Target, peptide methionine sulfoxide reductase MsrB: MRIVLIAILFVMTTNCSSQGQDKKETQKMNNPYYSRTDTTHLNVSDKEWKKILPEDVYRVARKEGTERPFTGKYWDSEAKGTYYCAVCGNKLFRSTAKFASSCGWPSFFEPVRPNSVNYKPDHSLGMNRIEVECARCDSHLGHIFDDGPEPTGKRFCMNSIVLDFEPDEK

Starting minibinder, 63 residues: QIVERISKYESNDKKFEVVELSNGKSKLVIYDKDGNILKEKEFEEKIIAIIAFLNAIKEEAKK

The predicted pose of the binder on its target:
């Protein structure tokens, strides 16, 4: 008895790639340093950043400007997703750590990783504050305060313009 | 013993850091300006060490 089974190989590759195609795009235009996966510290000059970044992003991230309260994209957002550094793509905050604050800037009680950010003294404007910087590119993000909710009691008060939001997929 | 440096902060007179140890614990270390250890404490969990660090640098920043 000779039974020859012809194996029909149907290559169903199109559906597997479609899920990857539905991911939200990150803005990478003319910024060769932007990466959402590379955590290696960048040593890029402000002159180089000025050529690459939009002027309003550069002013806040590199020259420590502050966006006006209640004018940023994210101060009142409840969207679910991830906040990346707008300068370099470093992963900074999850929406699950975001909370409503009356301060007019987006507020988080913790970063995604303890080493996603760095801390520096800031004595400007007659205040004793702690500046928060992106640990990958050293860009100014905002400040940290002790008036946040549990579990940390901390409020990371961040400028919206230095954050690049990626919504979760449904 | 130290496998990673997690956080750091430097004031005029002190340096604060959190490190991860090879035994899985985390440690907050405070140094004077000459590099002598003023205080150190181990924590079983990284998050508890980070909260202690954030509280310590806040107190230092008040000066």
């Amino acid at each position: 008895m000779r039974i020859v089974l012809i194996a029909i190989l149907f290559v169903m590759t199109t559906n597997c790639s479609s899920q990857g195609q539905d991911k939200k795009e990150t803005q990478k235009m003319n910024n060769p340093y932007y990466s959402r996966t590379d955590t290696t510290h960048l040593n890029v000059s402000d002159k180089e950043w000025k050529k690459i970044l939009p002027e309003d992003v550069y002013r806040v991230a590199r020259k420590e400007g502050t966006e006006r309260p209640f004018t940023g994209k994210y101060w009142d957002s409840e969207a679910k997703g991830t906040y990346y550094c707008a300068v370099c793509g470093n992963k900074l905050f999850r929406s699950t750590a975001k909370f409503a604050s009356s301060c007019g800037w987006p507020s988080f009680f913790e970063p995604v990783r303890p080493n996603s950010v760095n801390y520096k003294p800031d004595h400007s404007l007659g205040m004793n504050r702690i500046e928060v910087e992106c640990a990958r590119c050293d860009s100014h993000l905002g400040h940290i305060f002790d008036d946040g909710p549990e579990p940390t009691g901390k409020r990371f008060c961040m400028n919206s313009i230095v954050l690049d939001f990626e919504p979760d997929e449904k | 013993q130290i496998v990673e440096r997690i956080s750091k902060y430097e004031s005029n007179d002190k340096k604060f850091e959190v490190v991860e140890l090879s035994n899985g614990k985390s440690k907050l270390v405070i140094y004077d300006k000459d590099g002598n250890i003023l205080k150190e404490k181990e924590f079983e969990e990284k998050i508890i060490a980070i909260i202690a660090f954030l509280n310590a640098i806040k107190e230092e920043a008040k000066k």

The site was a patch of target strands and loops around Y119. Residues numbered above 100 are the target's, and the rest are the binder's. On the binder's first strand, E4 hydrogen-bonded to N115, I6 rested on P114, and Y9 lay across Y119, K120, P121 and I130. From the helix, F53, L54 and I57 gathered around Y119, with L54 also reaching I144 and K154. I57 and A61 met I130, I50 met P114, K58 lay against D146, and N55 hydrogen-bonded to K154.

All structures and binding outcomes here were computed, not measured. Each design was made from the best one so far, which I call the reference.

Per the model, F53M+L54R moved binding sharply downward from the start, leaving no reliable pose. Both helix positions had touched Y119. Losing an aromatic ring or bringing a positive charge toward K154 could each have been responsible.

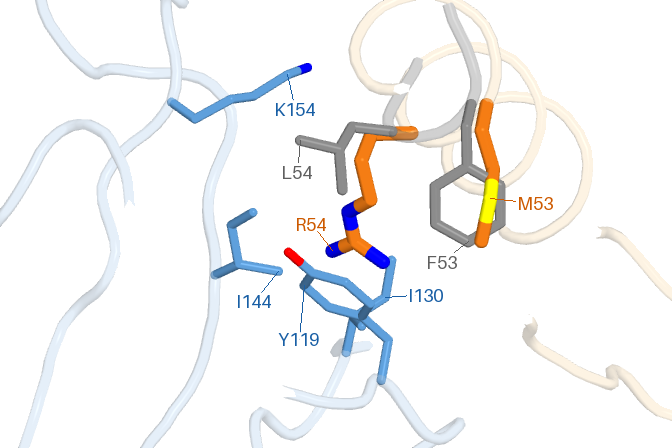
F53M+L54R overlaid on the earlier pose near Y119, I144 and K154, with old side chains gray, new ones orange and target residues blue. In every panel, a dashed line is a polar contact in that particular model; the text counts only contacts that most of the models share.

Y9→W+K58→Y made predicted binding much weaker, and the binder could not be placed with confidence. Bulkier rings may have fitted poorly at the Y119 to P121 stretch or beside D146, but the two effects were inseparable.

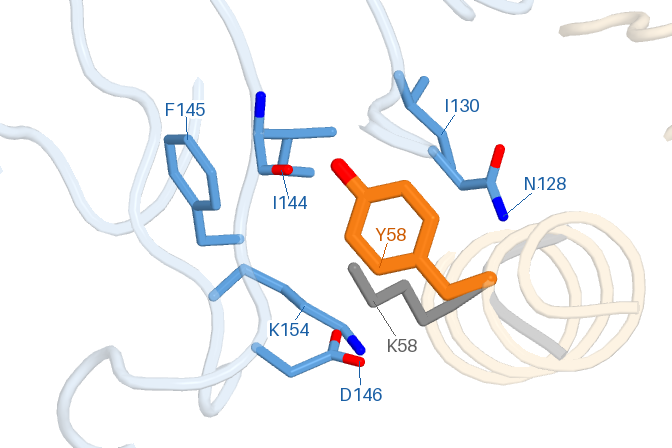
K58→Y overlaid on the earlier pose near target F145, D146 and K154.

The computed outcome of S7→V+I57→T was a large loss of binding, with no dependable pose. S7 on the strand had only grazed P114, whereas I57 had covered Y119 and I130, a greasy surface that the smaller, more polar threonine probably suited less well.

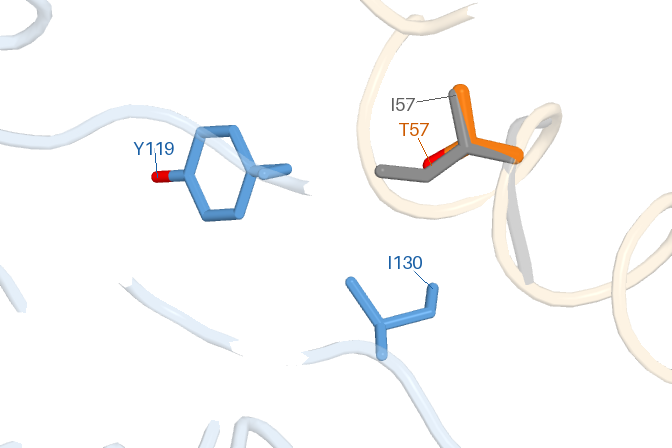
I57→T overlaid on the earlier pose beside target Y119 and I130.

With I50→M+K62→S, both on the helix, modelled binding moved upward. Flexible M50 kept the P114 contact, S62 skimmed N128 as lysine had, and the unchanged I51 gained a contact with T152. These contacts did not reveal which change helped. Both were carried forward in the new reference.

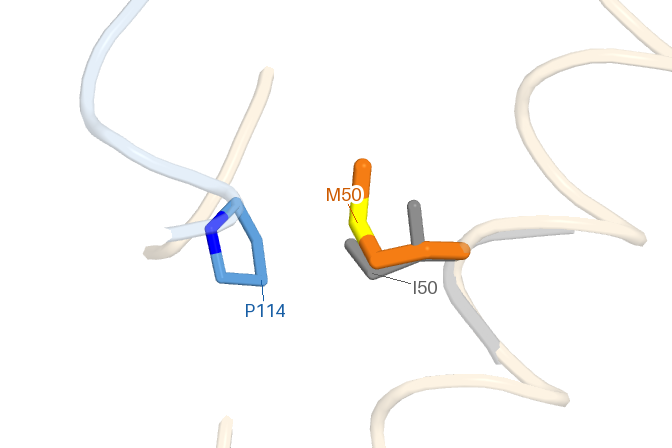
I50→M beside target P114.

S7→N left predicted binding about the same. Where serine had brushed P114 and Y119, the longer asparagine hydrogen-bonded to the backbone of P114 and V117 and leaned on Y119. However, E4 lost its bond to N115 and Y9 lost I130, which may have cancelled the benefit. Serine stayed.

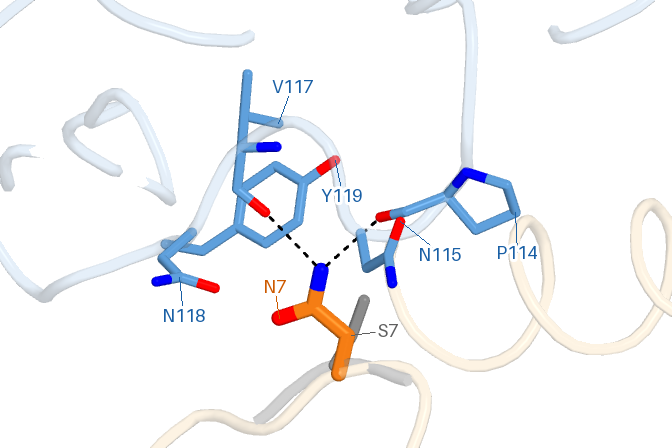
S7→N with target P114, V117 and Y119.

Y9→V+K58→L brought a large predicted loss of binding and no trustworthy pose. Valine was probably too short to span the surface under Y9, while leucine removed a positive charge next to acidic D146.

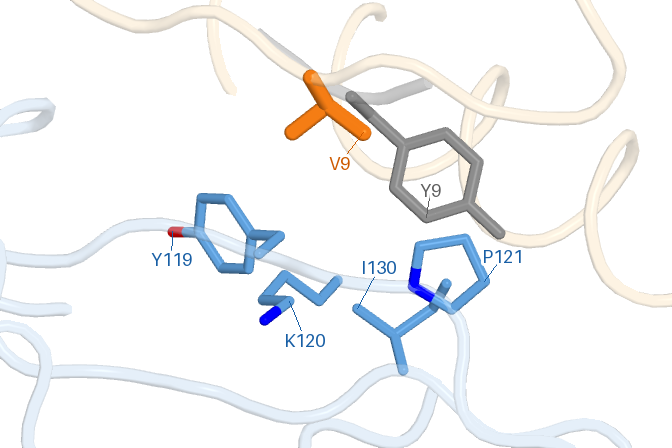
Y9→V with target Y119, K120, P121 and I130.

After L54→Q+K58→W, modelled binding moved neither up nor down to any real degree. Q54 still touched I144 and K154, and hydrogen-bonded to Y119 where leucine had packed against it. W58 kept the D146 contact, added a hydrogen bond there and reached F145. The pair seemed an even trade and was not kept.

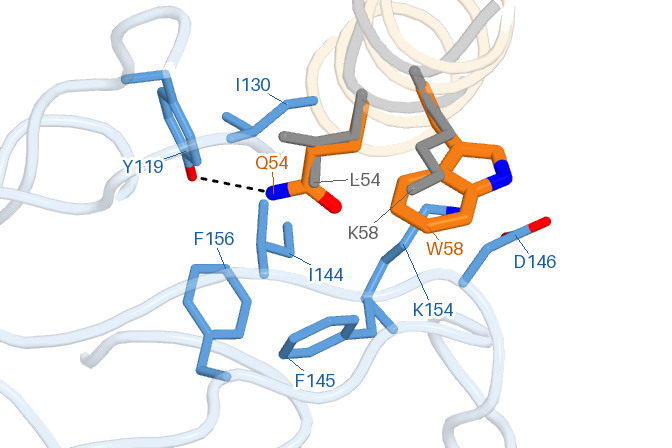
L54→Q+K58→W among target Y119, I144, F145, D146 and K154.

I57→V alone made predicted binding much weaker. Isoleucine had bridged Y119 and I130, but valine held no stable contact and the binder docked differently. Valine is also hydrophobic and only a carbon smaller, so reach appeared to matter here.

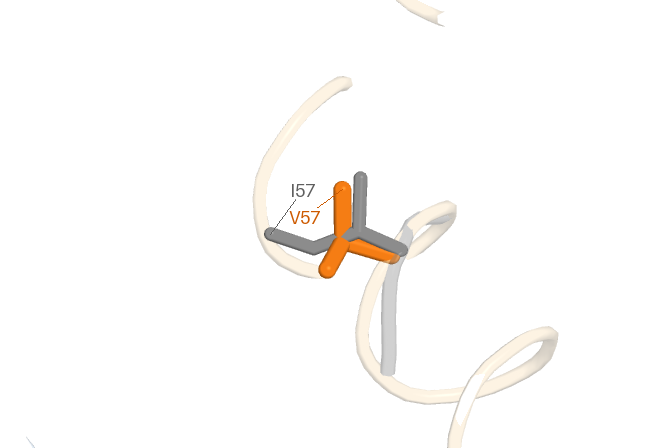
I57→V with the two binders superimposed and no target residue drawn.

The computed result of E10→F+I57→S was a large loss of binding, without a credible pose. E10 on the strand had hardly met P121. Shortening I57 again was the likelier cause, given the valine result, though the new phenylalanine could have contributed.

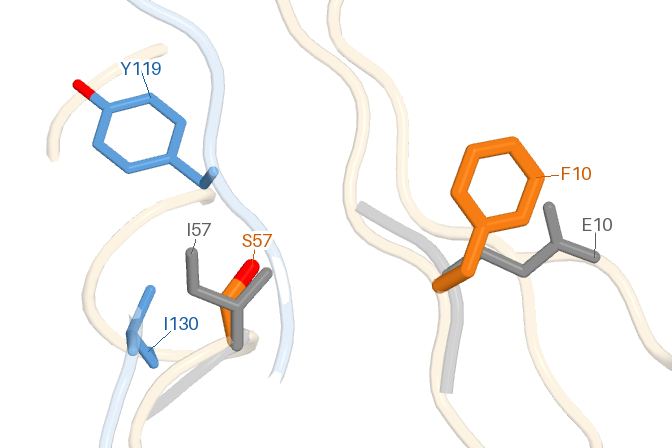
E10→F+I57→S overlaid on the earlier pose with target Y119 and I130.

Per the model, F53→R+L54→M moved binding downward, and the pose changed. R53 gave up the ring's contact with Y119 and sat near K154, where like charges presumably repelled. M54 retained Y119 but lost I144 and K154.

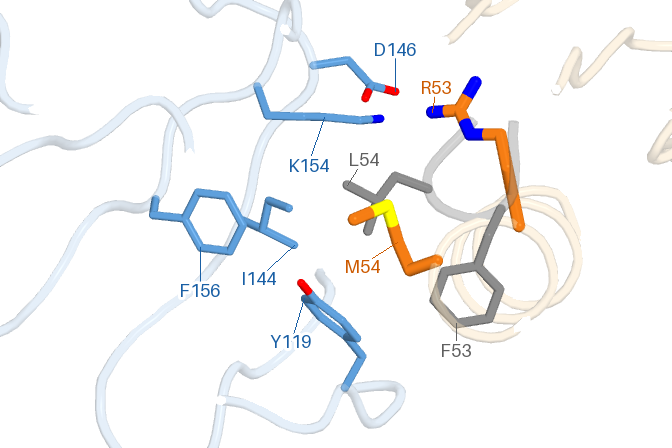
F53→R+L54→M near target Y119, I144 and K154.

L54→K+N55→M made predicted binding far weaker, and no convincing pose emerged. Lysine put a positive charge at a position facing K154, and methionine could not replace asparagine's hydrogen bond to that residue. Either might have hurt.

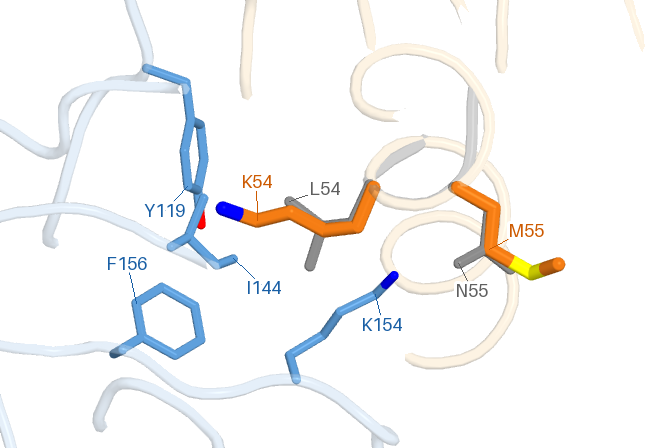
L54→K+N55→M overlaid on the earlier pose near target Y119, I144 and K154.

The outcome of K46→R+A61→V was a predicted gain in binding. Near the helix's end, alanine had reached only I130, while the branched valine also met P121, N128 and R129. At the other end, R46 touched P114 less than lysine had, and I47 picked up P151. Fuller packing by valine was a plausible cause, although it was not tested alone. This design became the reference.

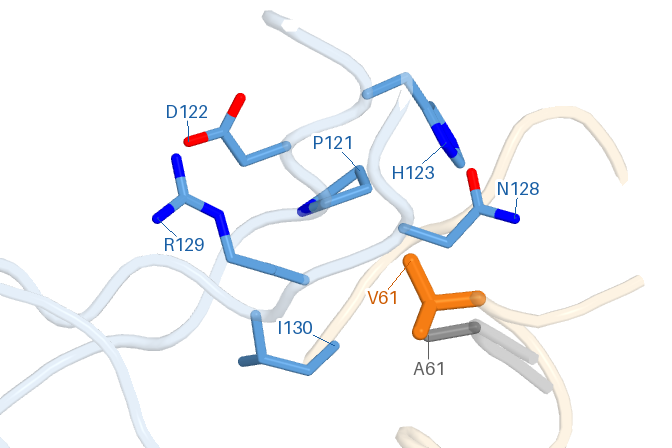
A61→V among target P121, N128, R129 and I130.

With L54→Y+V61→I, modelled binding dropped steeply. Y54 kept leucine's partners and added a hydrogen bond to D146, but the binder sat differently, with I61 on P114, away from the patch around I130. Isoleucine may have been too large for that patch, or the tyrosine hydroxyl may have favored another arrangement.

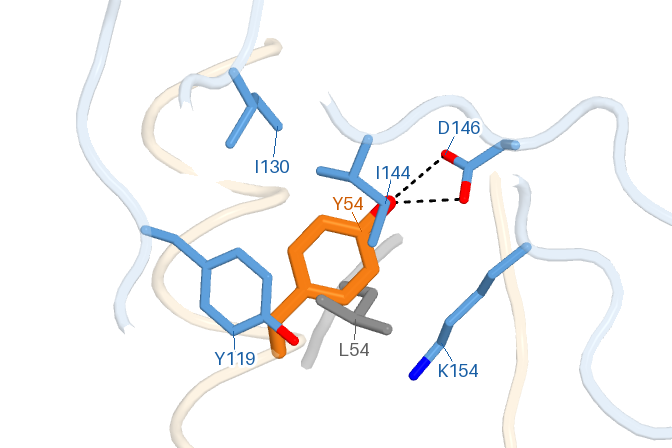
L54→Y with target Y119, I144, D146 and K154.

I47→Y+N55→E made predicted binding much weaker. In a new pose, helix position 47 left P151 for P121, H123, N128 and I130, with a hydrogen bond to H123. Glutamate might have been expected to pair with K154, yet E55 lost that contact and only skimmed N118 and Y119.

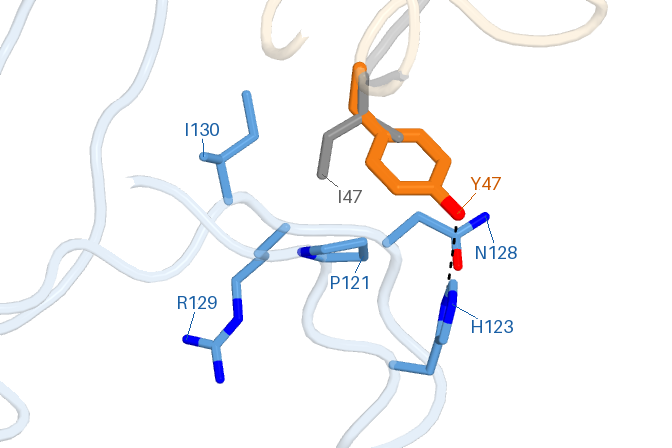
I47→Y, with the binders superimposed, near target P121, H123, N128 and I130.

K8→R produced a large computed loss of binding. Both side chains are positive, and both made only glancing contact with Y119 from the strand. Neighboring Y9 lost I130, but the contacts did not explain a drop of this size.

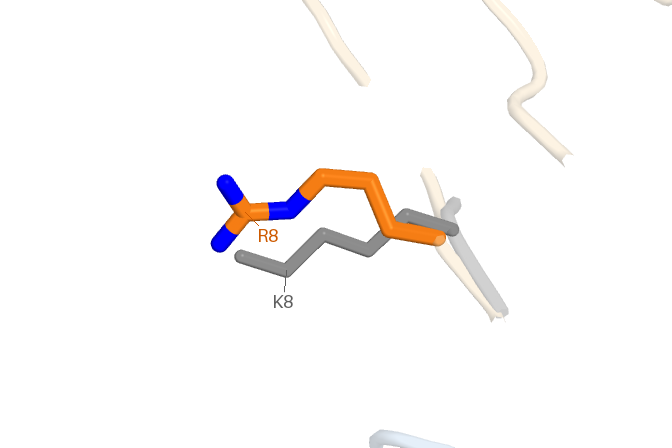
K8→R, with no target residue drawn.

After I6→E+S7→V, modelled binding fell far below the reference. E6 lost isoleucine's hold on P114, perhaps because a carboxylate suits a proline ring poorly, and V7 merely grazed K154 instead of P114 and Y119. The binder shifted, with Y9 losing I130 and V61 losing R129.

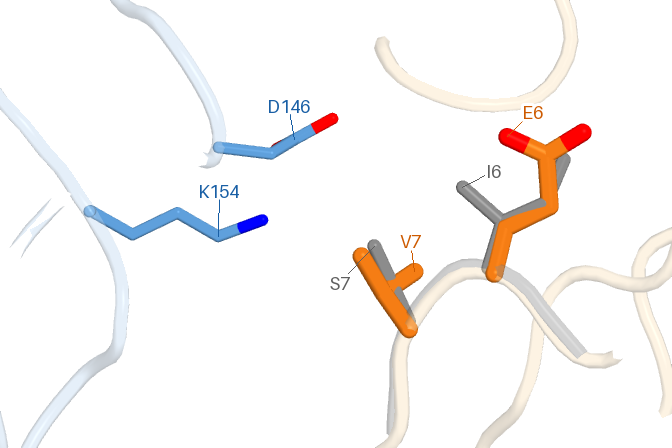
I6→E+S7→V, with the binders superimposed, near target D146 and K154.

V61→T weakened predicted binding greatly. Threonine kept N128, R129 and I130 but lost P121, and I47 came off P151. Since threonine is roughly valine with a hydroxyl replacing a methyl, this patch appeared to prefer a nonpolar side chain.

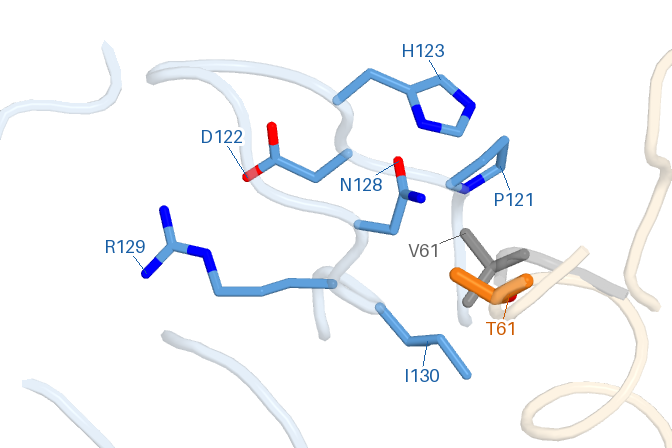
V61→T among target P121, N128, R129 and I130.

The computed outcome of L54→F was a gain in binding. Phenylalanine touched the same Y119, I144 and K154 as leucine, possibly covering them better with its flat ring. On the strand, R5 gained a backbone hydrogen bond to N115, and K8 met N118 and paired backbone to backbone with Y119. These gains apparently outweighed the lost contacts of Y9 with I130, I47 with P151 and M50 with P114. F54 joined the reference.

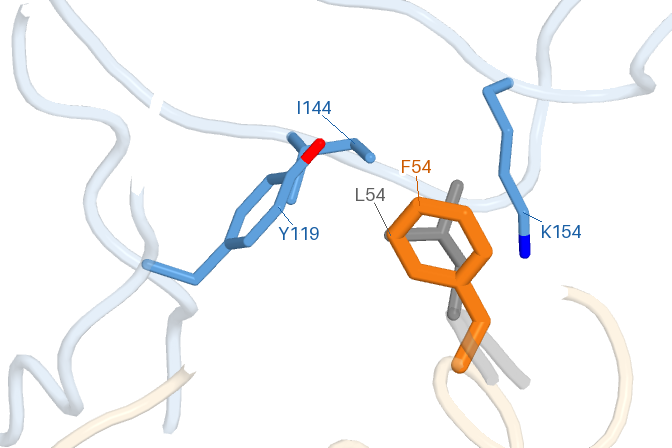
L54→F with target Y119, I144 and K154.

Per the model, K8→V+K58→N sent binding sharply downward. V8 lost lysine's N118 contact and backbone bond to Y119. K58 had formed a salt bridge with D146, which neutral asparagine could not, and in an altered pose N58 bonded to the backbone of N115 and V117. Either loss could have unseated the binder.

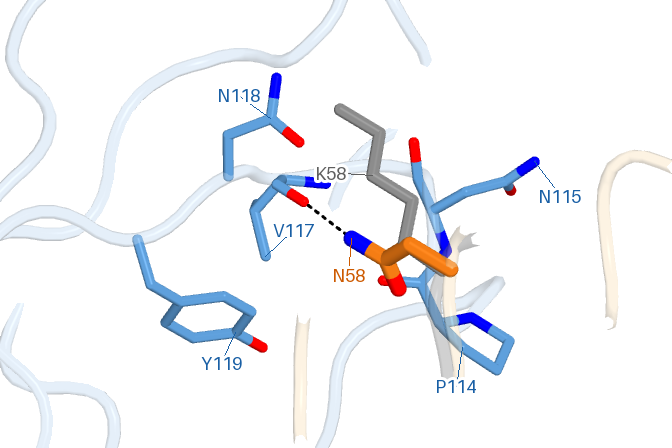
K58→N, with the binders superimposed, near target N115 and V117.

The best design overall carried K46→R+I50→M+L54→F+A61→V+K62→S. It was predicted to bind far better than the start, with a confidently modelled interface.

Final sequence: QIVERISKYESNDKKFEVVELSNGKSKLVIYDKDGNILKEKEFEERIIAMIAFFNAIKEEVSK

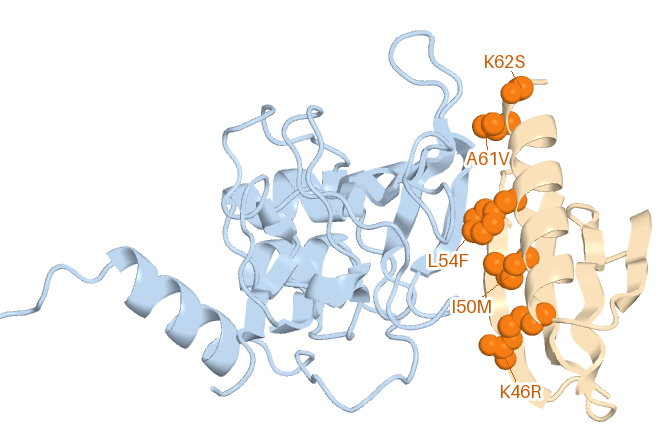
The final complex, with the target pale blue, the binder pale orange and side chains that differ from the start as orange spheres.

For this target, the predictions favored a hydrophobic helix face over Y119, I130 and I144. That meant phenylalanines at 53 and 54, the full reach of isoleucine at 57, and a compact, nonpolar valine at 61 against P121 and I130. Lysine at 58 paired with D146, although tryptophan there was tolerated together with glutamine at 54. Alongside, the favored strand made backbone hydrogen bonds to N115 through R5 and I6, and to Y119 through K8 and E10, while I6 covered P114 and Y9 spanned Y119 to P121.

The clearest things to avoid, each tested alone, were shortening I57, making V61 polar and swapping K8 for arginine. Paired changes also argued, less directly, against positive charge at 53 or 54 near K154, an acid at 6, and replacing Y9 or N55.